Designing a nanobody against NIF3

The target was NGG1p interacting factor NIF3, represented by a 127-residue sequence that may be a single domain of the protein. The site of interest combined a helical stretch with neighbouring strands and loops.

Target sequence: MEQIVKLIVAVPEAHEEKVRLALGKAGAGRIGNYDYCSFVYKGVGHYRPLEGTKPFIGEHGAIADVAEVHIATVCFVSDLPRVLAAMREAHPYEEIAYDIIPLRNHEFAHLVPRKNNNGKKHNGKKP

The binder was a 113-residue nanobody with this starting sequence: QVQLQESGGGLVQPGGSLRLSCAASGTSISNAPLGWYRQAPGKERELVASIVSEEIIYYAESVEGRFTISRDNVKNTLYLQMNSLKPEDTAMYYCRDLLRQSWGQGTQVTVSS

Folding the sequences together gives this model.
Amino acid sequence: MEQIVKLIVAVPEAHEEKVRLALGKAGAGRIGNYDYCSFVYKGVGHYRPLEGTKPFIGEHGAIADVAEVHIATVCFVSDLPRVLAAMREAHPYEEIAYDIIPLRNHEFAHLVPRKNNNGKKHNGKKP
Amino acid sequence: QVQLQESGGGLVQPGGSLRLSCAASGTSISNAPLGWYRQAPGKERELVASIVSEEIIYYAESVEGRFTISRDNVKNTLYLQMNSLKPEDTAMYYCRDLLRQSWGQGTQVTVSS
Repeated sequence: MEQIVKLIVAVPEAHEEKVRLALGKAGAGRIGNYDYCSFVYKGVGHYRPLEGTKPFIGEHGAIADVAEVHIATVCFVSDLPRVLAAMREAHPYEEIAYDIIPLRNHEFAHLVPRKNNNGKKHNGKKP
Repeated sequence: QVQLQESGGGLVQPGGSLRLSCAASGTSISNAPLGWYRQAPGKERELVASIVSEEIIYYAESVEGRFTISRDNVKNTLYLQMNSLKPEDTAMYYCRDLLRQSWGQGTQVTVSS
């Protein structure tokens, strides 16, 4: 089973859908036969633009407090180049705050089998 | 602004080895997500290997076990060690900064007798 990572990216709230959909289109969020899987947390981003930056939101020398979300999704390592390119293209910030966290799910997949909803689950009734 | 320059390509016989280098300038590649791609005549450019961190490395199935991606943060250089080369490995090889989406100009690798 191929290695996956957790990708978490901070996005201003107004751009959440654009970035989330771009990540999914590029292949992030594939879990079995489901795609575009992600989870979004709302919060407030804080940062101070330094001299020489071109911030999308905020002024040099002042701490910005911005309504943001974290988009959390998974990604196969093989898809990361395409997913990171899509993130860069869709994201409005000059510098993107993102995290890539290696996951060990592939080592334990045998302990969490897919539930088979088509299997027989009851006893004693035959057609 | 990142500038990438590949080198180390050439002619080699099947079974031989080459080490490709990608020298970066204009910024540090330390912790940058980087990759090697190749393009054979008449084919699409394909991912050969990527290094997102020392713990997150990918190889295409066709090169796994034969190629090794690495970087030297002091020399600001990405490497691709290519062993047990096959005629199918003949291509123009490119390095890429995966986040900034920068490409180098490429270095030719030709594997033939």

Residues are numbered sequentially along each chain, not by an antibody scheme. All structures and effects on binding described here came from computational prediction, and none was measured in a laboratory.

In the starting model, the target's helical stretch met the nanobody at several points: S78 lay against binder Y58, P81 against binder L47 and L98, L84 against binder P33, and A85 against binder Q101. Toward the strands, binder V52 contacted target L80 and I100, binder I56 contacted target V5, V77 and P102, and binder L99 rested on target Y98. Each trial altered the best design so far and was compared with it.

Trial 1 made E55->S in CDR2, and predicted binding weakened relative to the starting design. Both glutamate and serine only grazed target Q3 and P102, so the contacts did not explain the loss. E55 stayed.

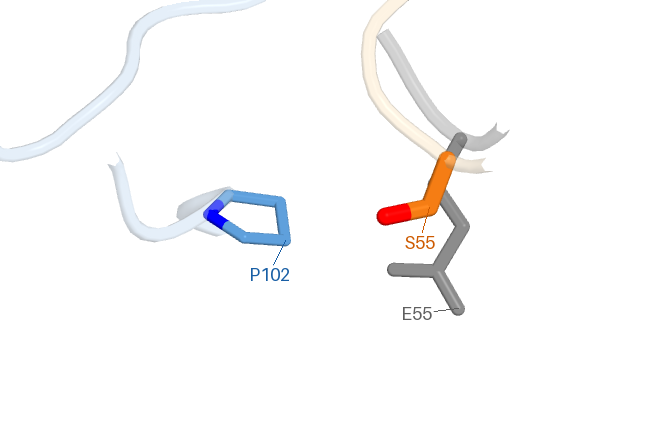
Binder E55->S near target P102, with the old side chain in gray, the new one in orange and the target's residues in blue. Dashes in these pictures mark polar contacts in a single prediction; the text goes by what most predictions agree on, which may be fewer bonds.

Trial 2, L98->Y in CDR3, was predicted to make a much looser binder. The leucine had rested on target P81, whereas the variant could not be placed reliably on the target. A large, rigid aromatic ring may have been too much for that space, and the leucine was kept.

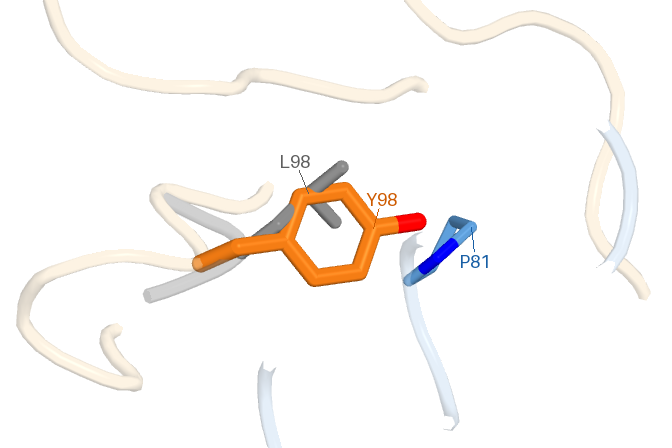
Binder L98->Y beside target P81, with the variant laid onto the earlier design's pose.

In trial 3, Y58->L in CDR2 rendered the modelled binder far less sticky toward the target. The tyrosine had lain against target S78, and with leucine no dependable arrangement emerged. A flat ring probably suited this surface better than a branched side chain. The substitution was discarded.

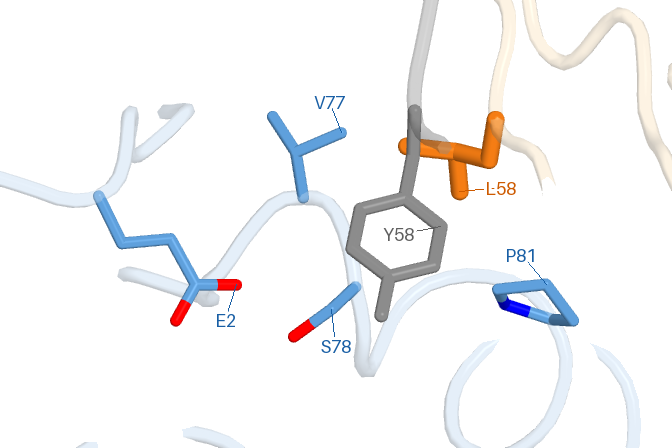
Binder Y58->L with target E2, V77, S78 and P81.

Given V52->I/I57->V/Y58->F in trial 4, predicted binding dropped sharply. Beforehand, binder V52 had contacted target L80 and I100, binder I57 had brushed target V77, and binder Y58 had met target S78. The variant's position was uncertain, and no single one of these CDR2 substitutions could be blamed. The set was rejected.

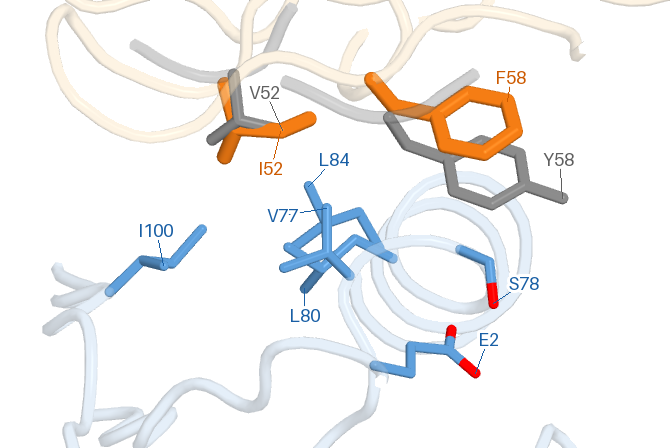
Binder V52->I and Y58->F with target E2, V77, S78, L80, L84 and I100.

Trial 5 made V52->I alone, and computed binding weakened. Isoleucine still reached target L80 and I100, so its extra carbon found no new partner and may have crowded the existing ones. The loss was milder than in trial 4, suggesting that the other substitutions had contributed there. The starting design remained the best so far.

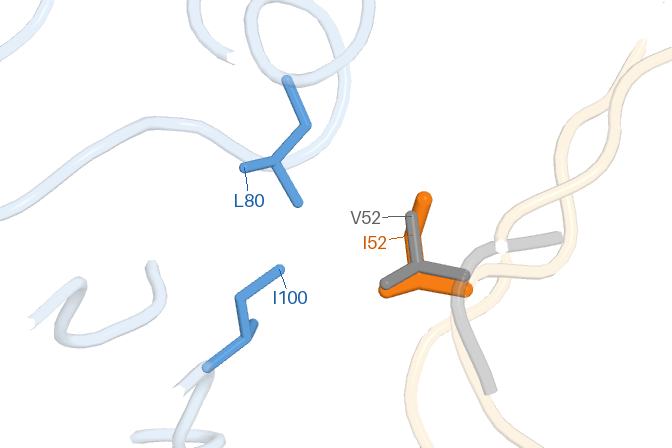
Binder V52->I beside target L80 and I100.

Trial 6, Q101->N in CDR3, gave what was expected to be a far looser binder. Glutamine had leaned on target A85, while the asparagine variant had no trustworthy placement. Asparagine carries the same amide on a chain one carbon shorter, so lost reach was a plausible cause. Q101 stayed.

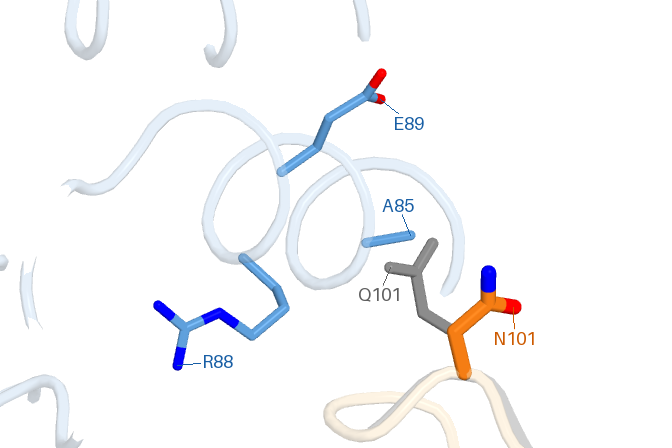
Binder Q101->N with target A85, R88 and E89.

In trial 7, S50->I in CDR2 made the binder stickier in the prediction. Serine had hardly reached target P81, but isoleucine settled against V77, S78 and P81, probably filling an underused space with nonpolar surface. Binder Y58 also gained contact with target E2 and V77, although binder V52 lost target L80. This became the best design so far.

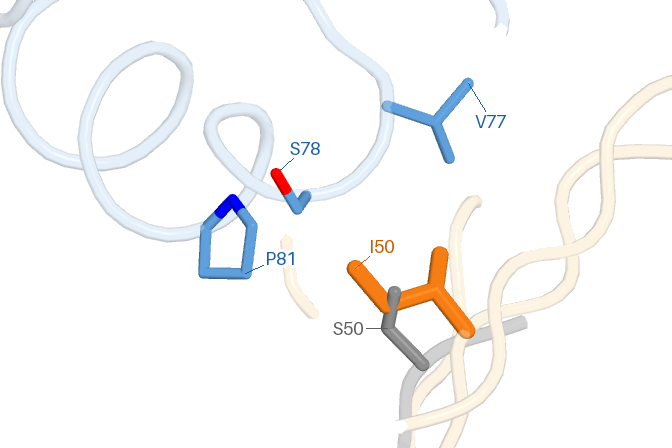
Binder S50->I with target V77, S78 and P81.

With A32->K/I50->S/R100->Y in trial 8, modelled binding fell steeply. Serine at binder position 50 again only skimmed target P81. Position 32 in CDR1 had no steady contact before or after, and position 100 in CDR3 lost its faint touch on target R88. Binder L99 gained target L84 and R88, but the backbone hydrogen bond between binder E55 and target Q3 disappeared, as did the contacts of binder Y58 with target E2 and binder Q101 with target A85. Undoing trial 7 probably contributed, though its share was not isolated. The I50 design was retained.

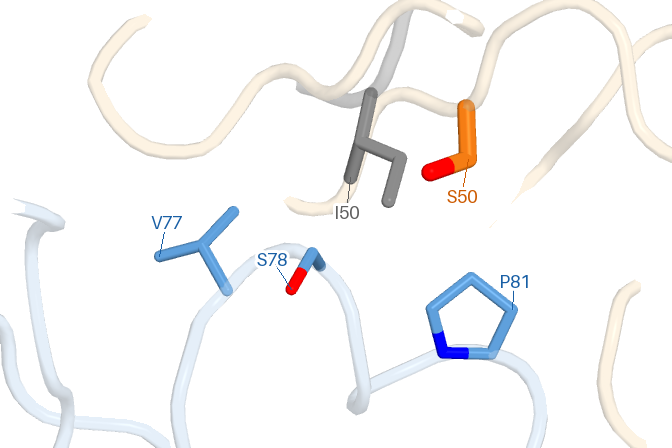
Binder I50->S with target V77, S78 and P81.

Trial 9 combined Y58->F/R96->I/Q101->N, and predicted binding improved. Phenylalanine kept the tyrosine's contacts with target E2, V77 and S78. In CDR3, R96 had grazed target P81, while its replacement had no steady contact. Binder position 101 switched from target A85 to R88, and binder L99 gained a backbone hydrogen bond to that arginine. The credit could not be divided from this trial alone, and all three substitutions were carried forward.

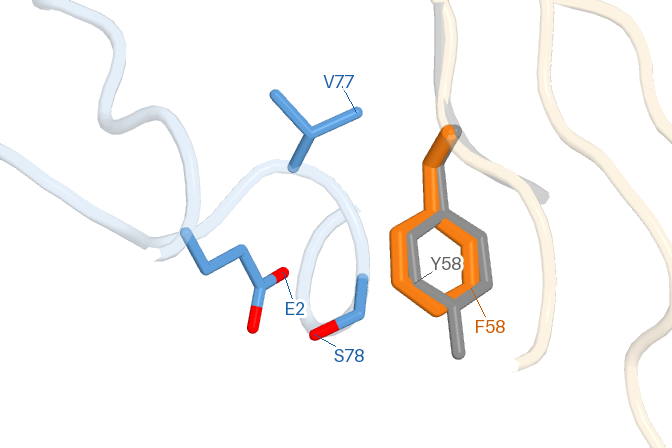
Binder Y58->F with target E2, V77 and S78.

Trial 10, V52->L, was predicted to loosen binding greatly. Valine had sat against target I100, and the leucine variant found no convincing position. With isoleucine also unfavourable earlier, there seemed to be little room for anything larger than valine, which stayed.

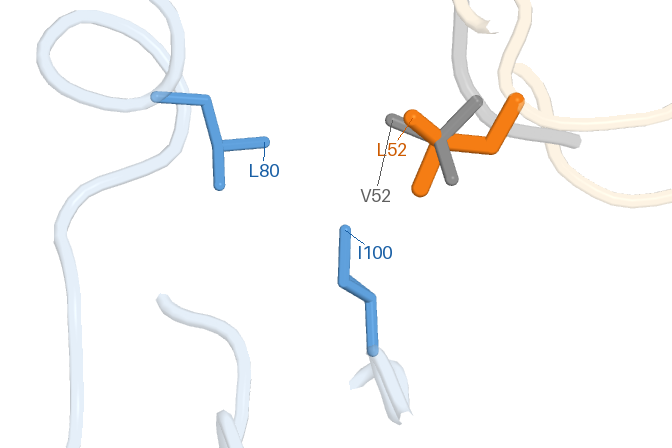
Binder V52->L beside target L80 and I100.

In trial 11, I50->W/V52->I/F58->H left the modelled binder much less sticky. The old side chains had together covered target E2, V77, S78, P81 and I100, and the new complex was too uncertain to read. Tryptophan's bulk, histidine's polarity and the previously unfavourable isoleucine were all possible causes. None was kept.

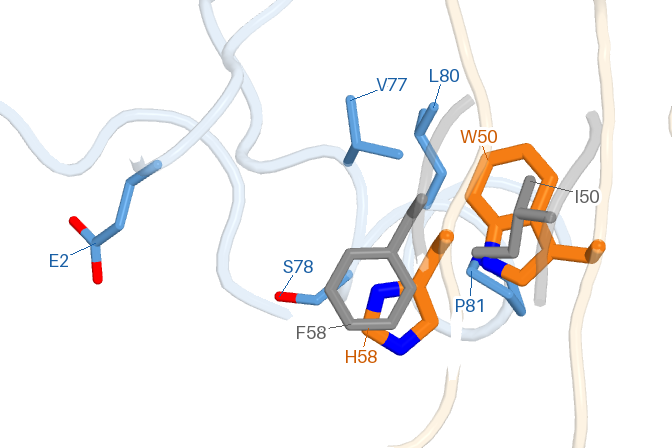
Binder I50->W and F58->H with target E2, V77, S78, L80 and P81.

Given P33->I in trial 12, computed binding dropped a long way. This CDR1 proline had rested on target L84, and without it the binder could not be positioned with confidence. Isoleucine is also nonpolar, so the proline's compact shape or its restraint on the backbone may have been what mattered. P33 was retained.

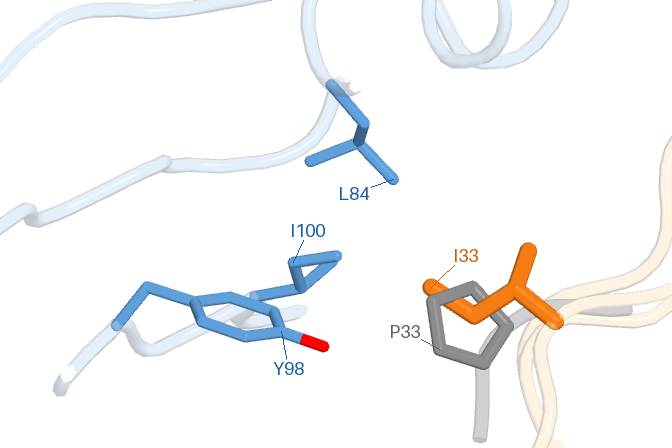
Binder P33->I with target L84, Y98 and I100.

Trial 13 made N101->Q, and predicted binding improved over the best design so far. The restored glutamine moved from target R88 back to A85, and the design gained despite losing the backbone hydrogen bond between binder L99 and target R88. This agreed with trial 6 and suggested that trial 9 had advanced in spite of its asparagine. Q101 was carried forward.

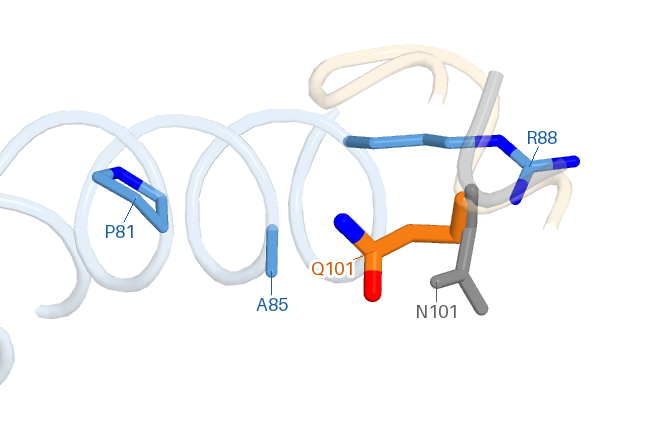
Binder N101->Q with target P81, A85 and R88.

Trial 14, F58->Y, was expected to make the binder neither noticeably tighter nor looser. Both rings lay against target E2, V77 and S78, so the hydroxyl seemed to matter little, and F58 stayed. By elimination, R96->I became the likeliest source of the gain in trial 9, although it was never tested alone and its contacts offered no explanation.

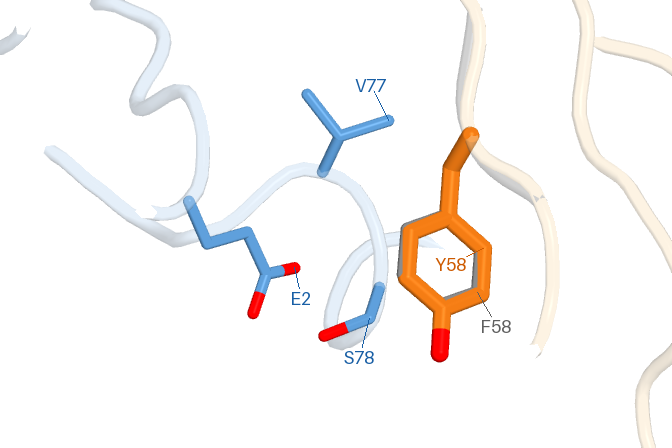
Binder F58->Y with target E2, V77 and S78.

In trial 15, I56->F in CDR2 rendered the binder far less sticky in the model. Phenylalanine met the same target residues as isoleucine: V5, V77, I100 and P102. However, binder I50 lost target V77 and S78, and binder E55 lost its backbone hydrogen bond to target Q3. The larger ring may have propped its neighbours away from the surface. I56 was kept.

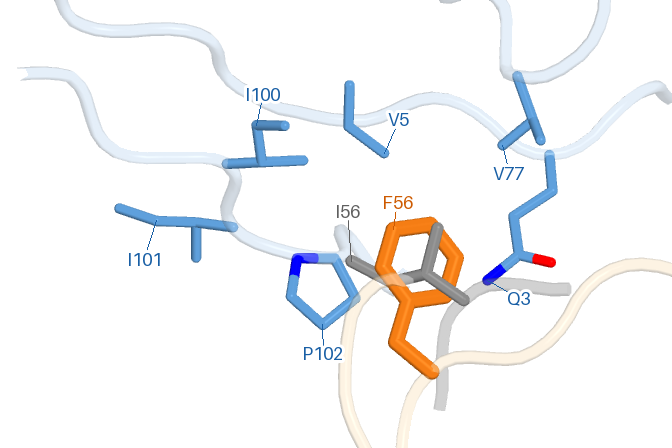
Binder I56->F with target Q3, V5, V77, I100, I101 and P102.

With L98->T in trial 16, predicted binding fell heavily. Threonine still contacted target P81, and binder L47 even gained target S78, so the contacts alone did not account for the drop. A smaller, more polar side chain may have covered the proline ring less well. The leucine stayed.

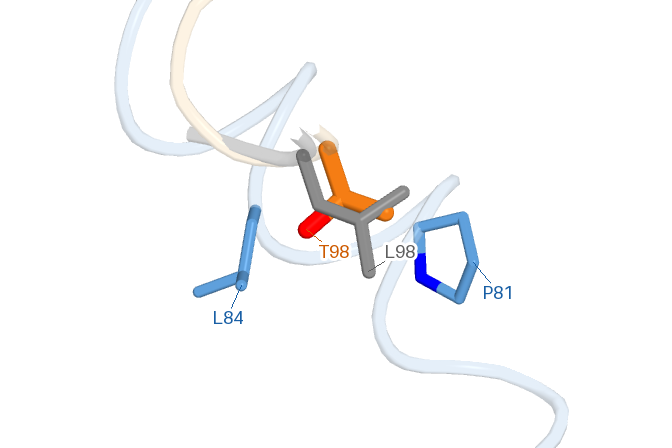
Binder L98->T beside target P81 and L84.

Trial 17 made R100->K, and computed binding was essentially unchanged. The arginine had formed a backbone hydrogen bond with target R88, whereas lysine formed a salt bridge with target E95. One polar interaction may simply have offset the loss of the other, and R100 was retained.

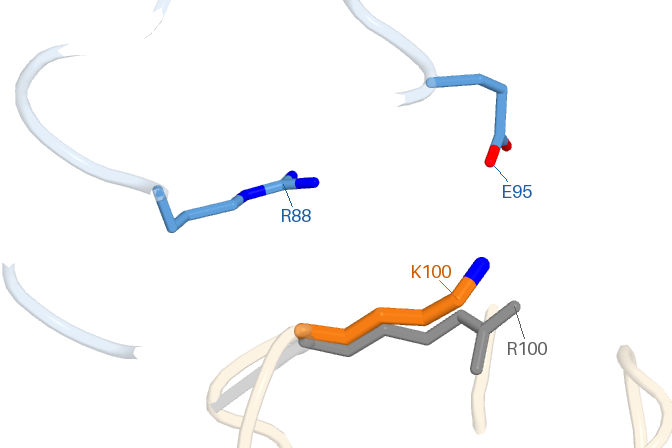
Binder R100->K with target R88 and E95.

Trial 18, P33->V/I50->S/Q101->W, was predicted to give a much looser binder. The replaced residues had spanned target V77, S78, P81, L84 and A85, and the variant had no reliable bound arrangement. Earlier trials had favoured the existing residue at each position, so any or all of the substitutions could have contributed. The set was discarded.

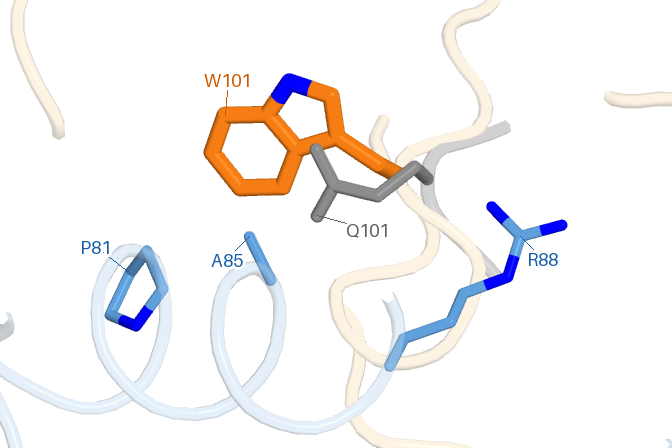
Binder Q101->W with target P81, A85 and R88, with the variant laid onto the earlier design's pose.

The best design overall was the one from trial 13, which differed from the start by S50->I/Y58->F/R96->I. Its predicted binding was far better than that of the starting nanobody, and its interface was modelled with confidence.

Final sequence: QVQLQESGGGLVQPGGSLRLSCAASGTSISNAPLGWYRQAPGKERELVAIIVSEEIIFYAESVEGRFTISRDNVKNTLYLQMNSLKPEDTAMYYCIDLLRQSWGQGTQVTVSS

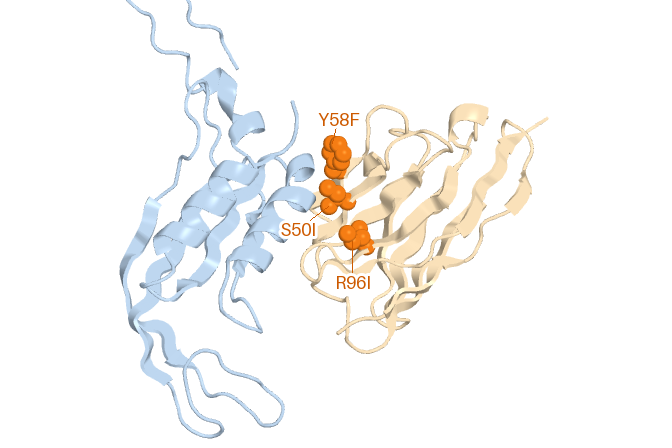
The whole final complex, with the target in pale blue, the binder in pale orange and the side chains that differ from the start as orange spheres.

For this target, the predictions favoured a closely fitted, largely nonpolar binder surface. Around target V77, S78 and P81, that meant isoleucine at binder position 50, phenylalanine or tyrosine at 58 and leucine at 98, with framework Y37 and L47 also resting on the target proline. Further along the helix, they preferred binder P33 against target L84 and the reach of binder Q101 toward target A85. Over the strands, they favoured compact, branched side chains at binder V52 and I56, while binder L99 covered target Y98. Among the charged positions, glutamate fared better than serine at binder 55, arginine and lysine served about equally at 100, and replacing arginine with isoleucine at 96 had only indirect support.

The substitutions to avoid, according to the predictions, were added bulk at binder positions 52 and 56, a bulky ring or a small polar residue at 98, loss of the proline at 33 or the aromatic ring at 58, and a shorter amide at 101. Extra nonpolar bulk helped at position 50, where a serine had scarcely reached the target, but was disfavoured where nonpolar side chains already sat against it.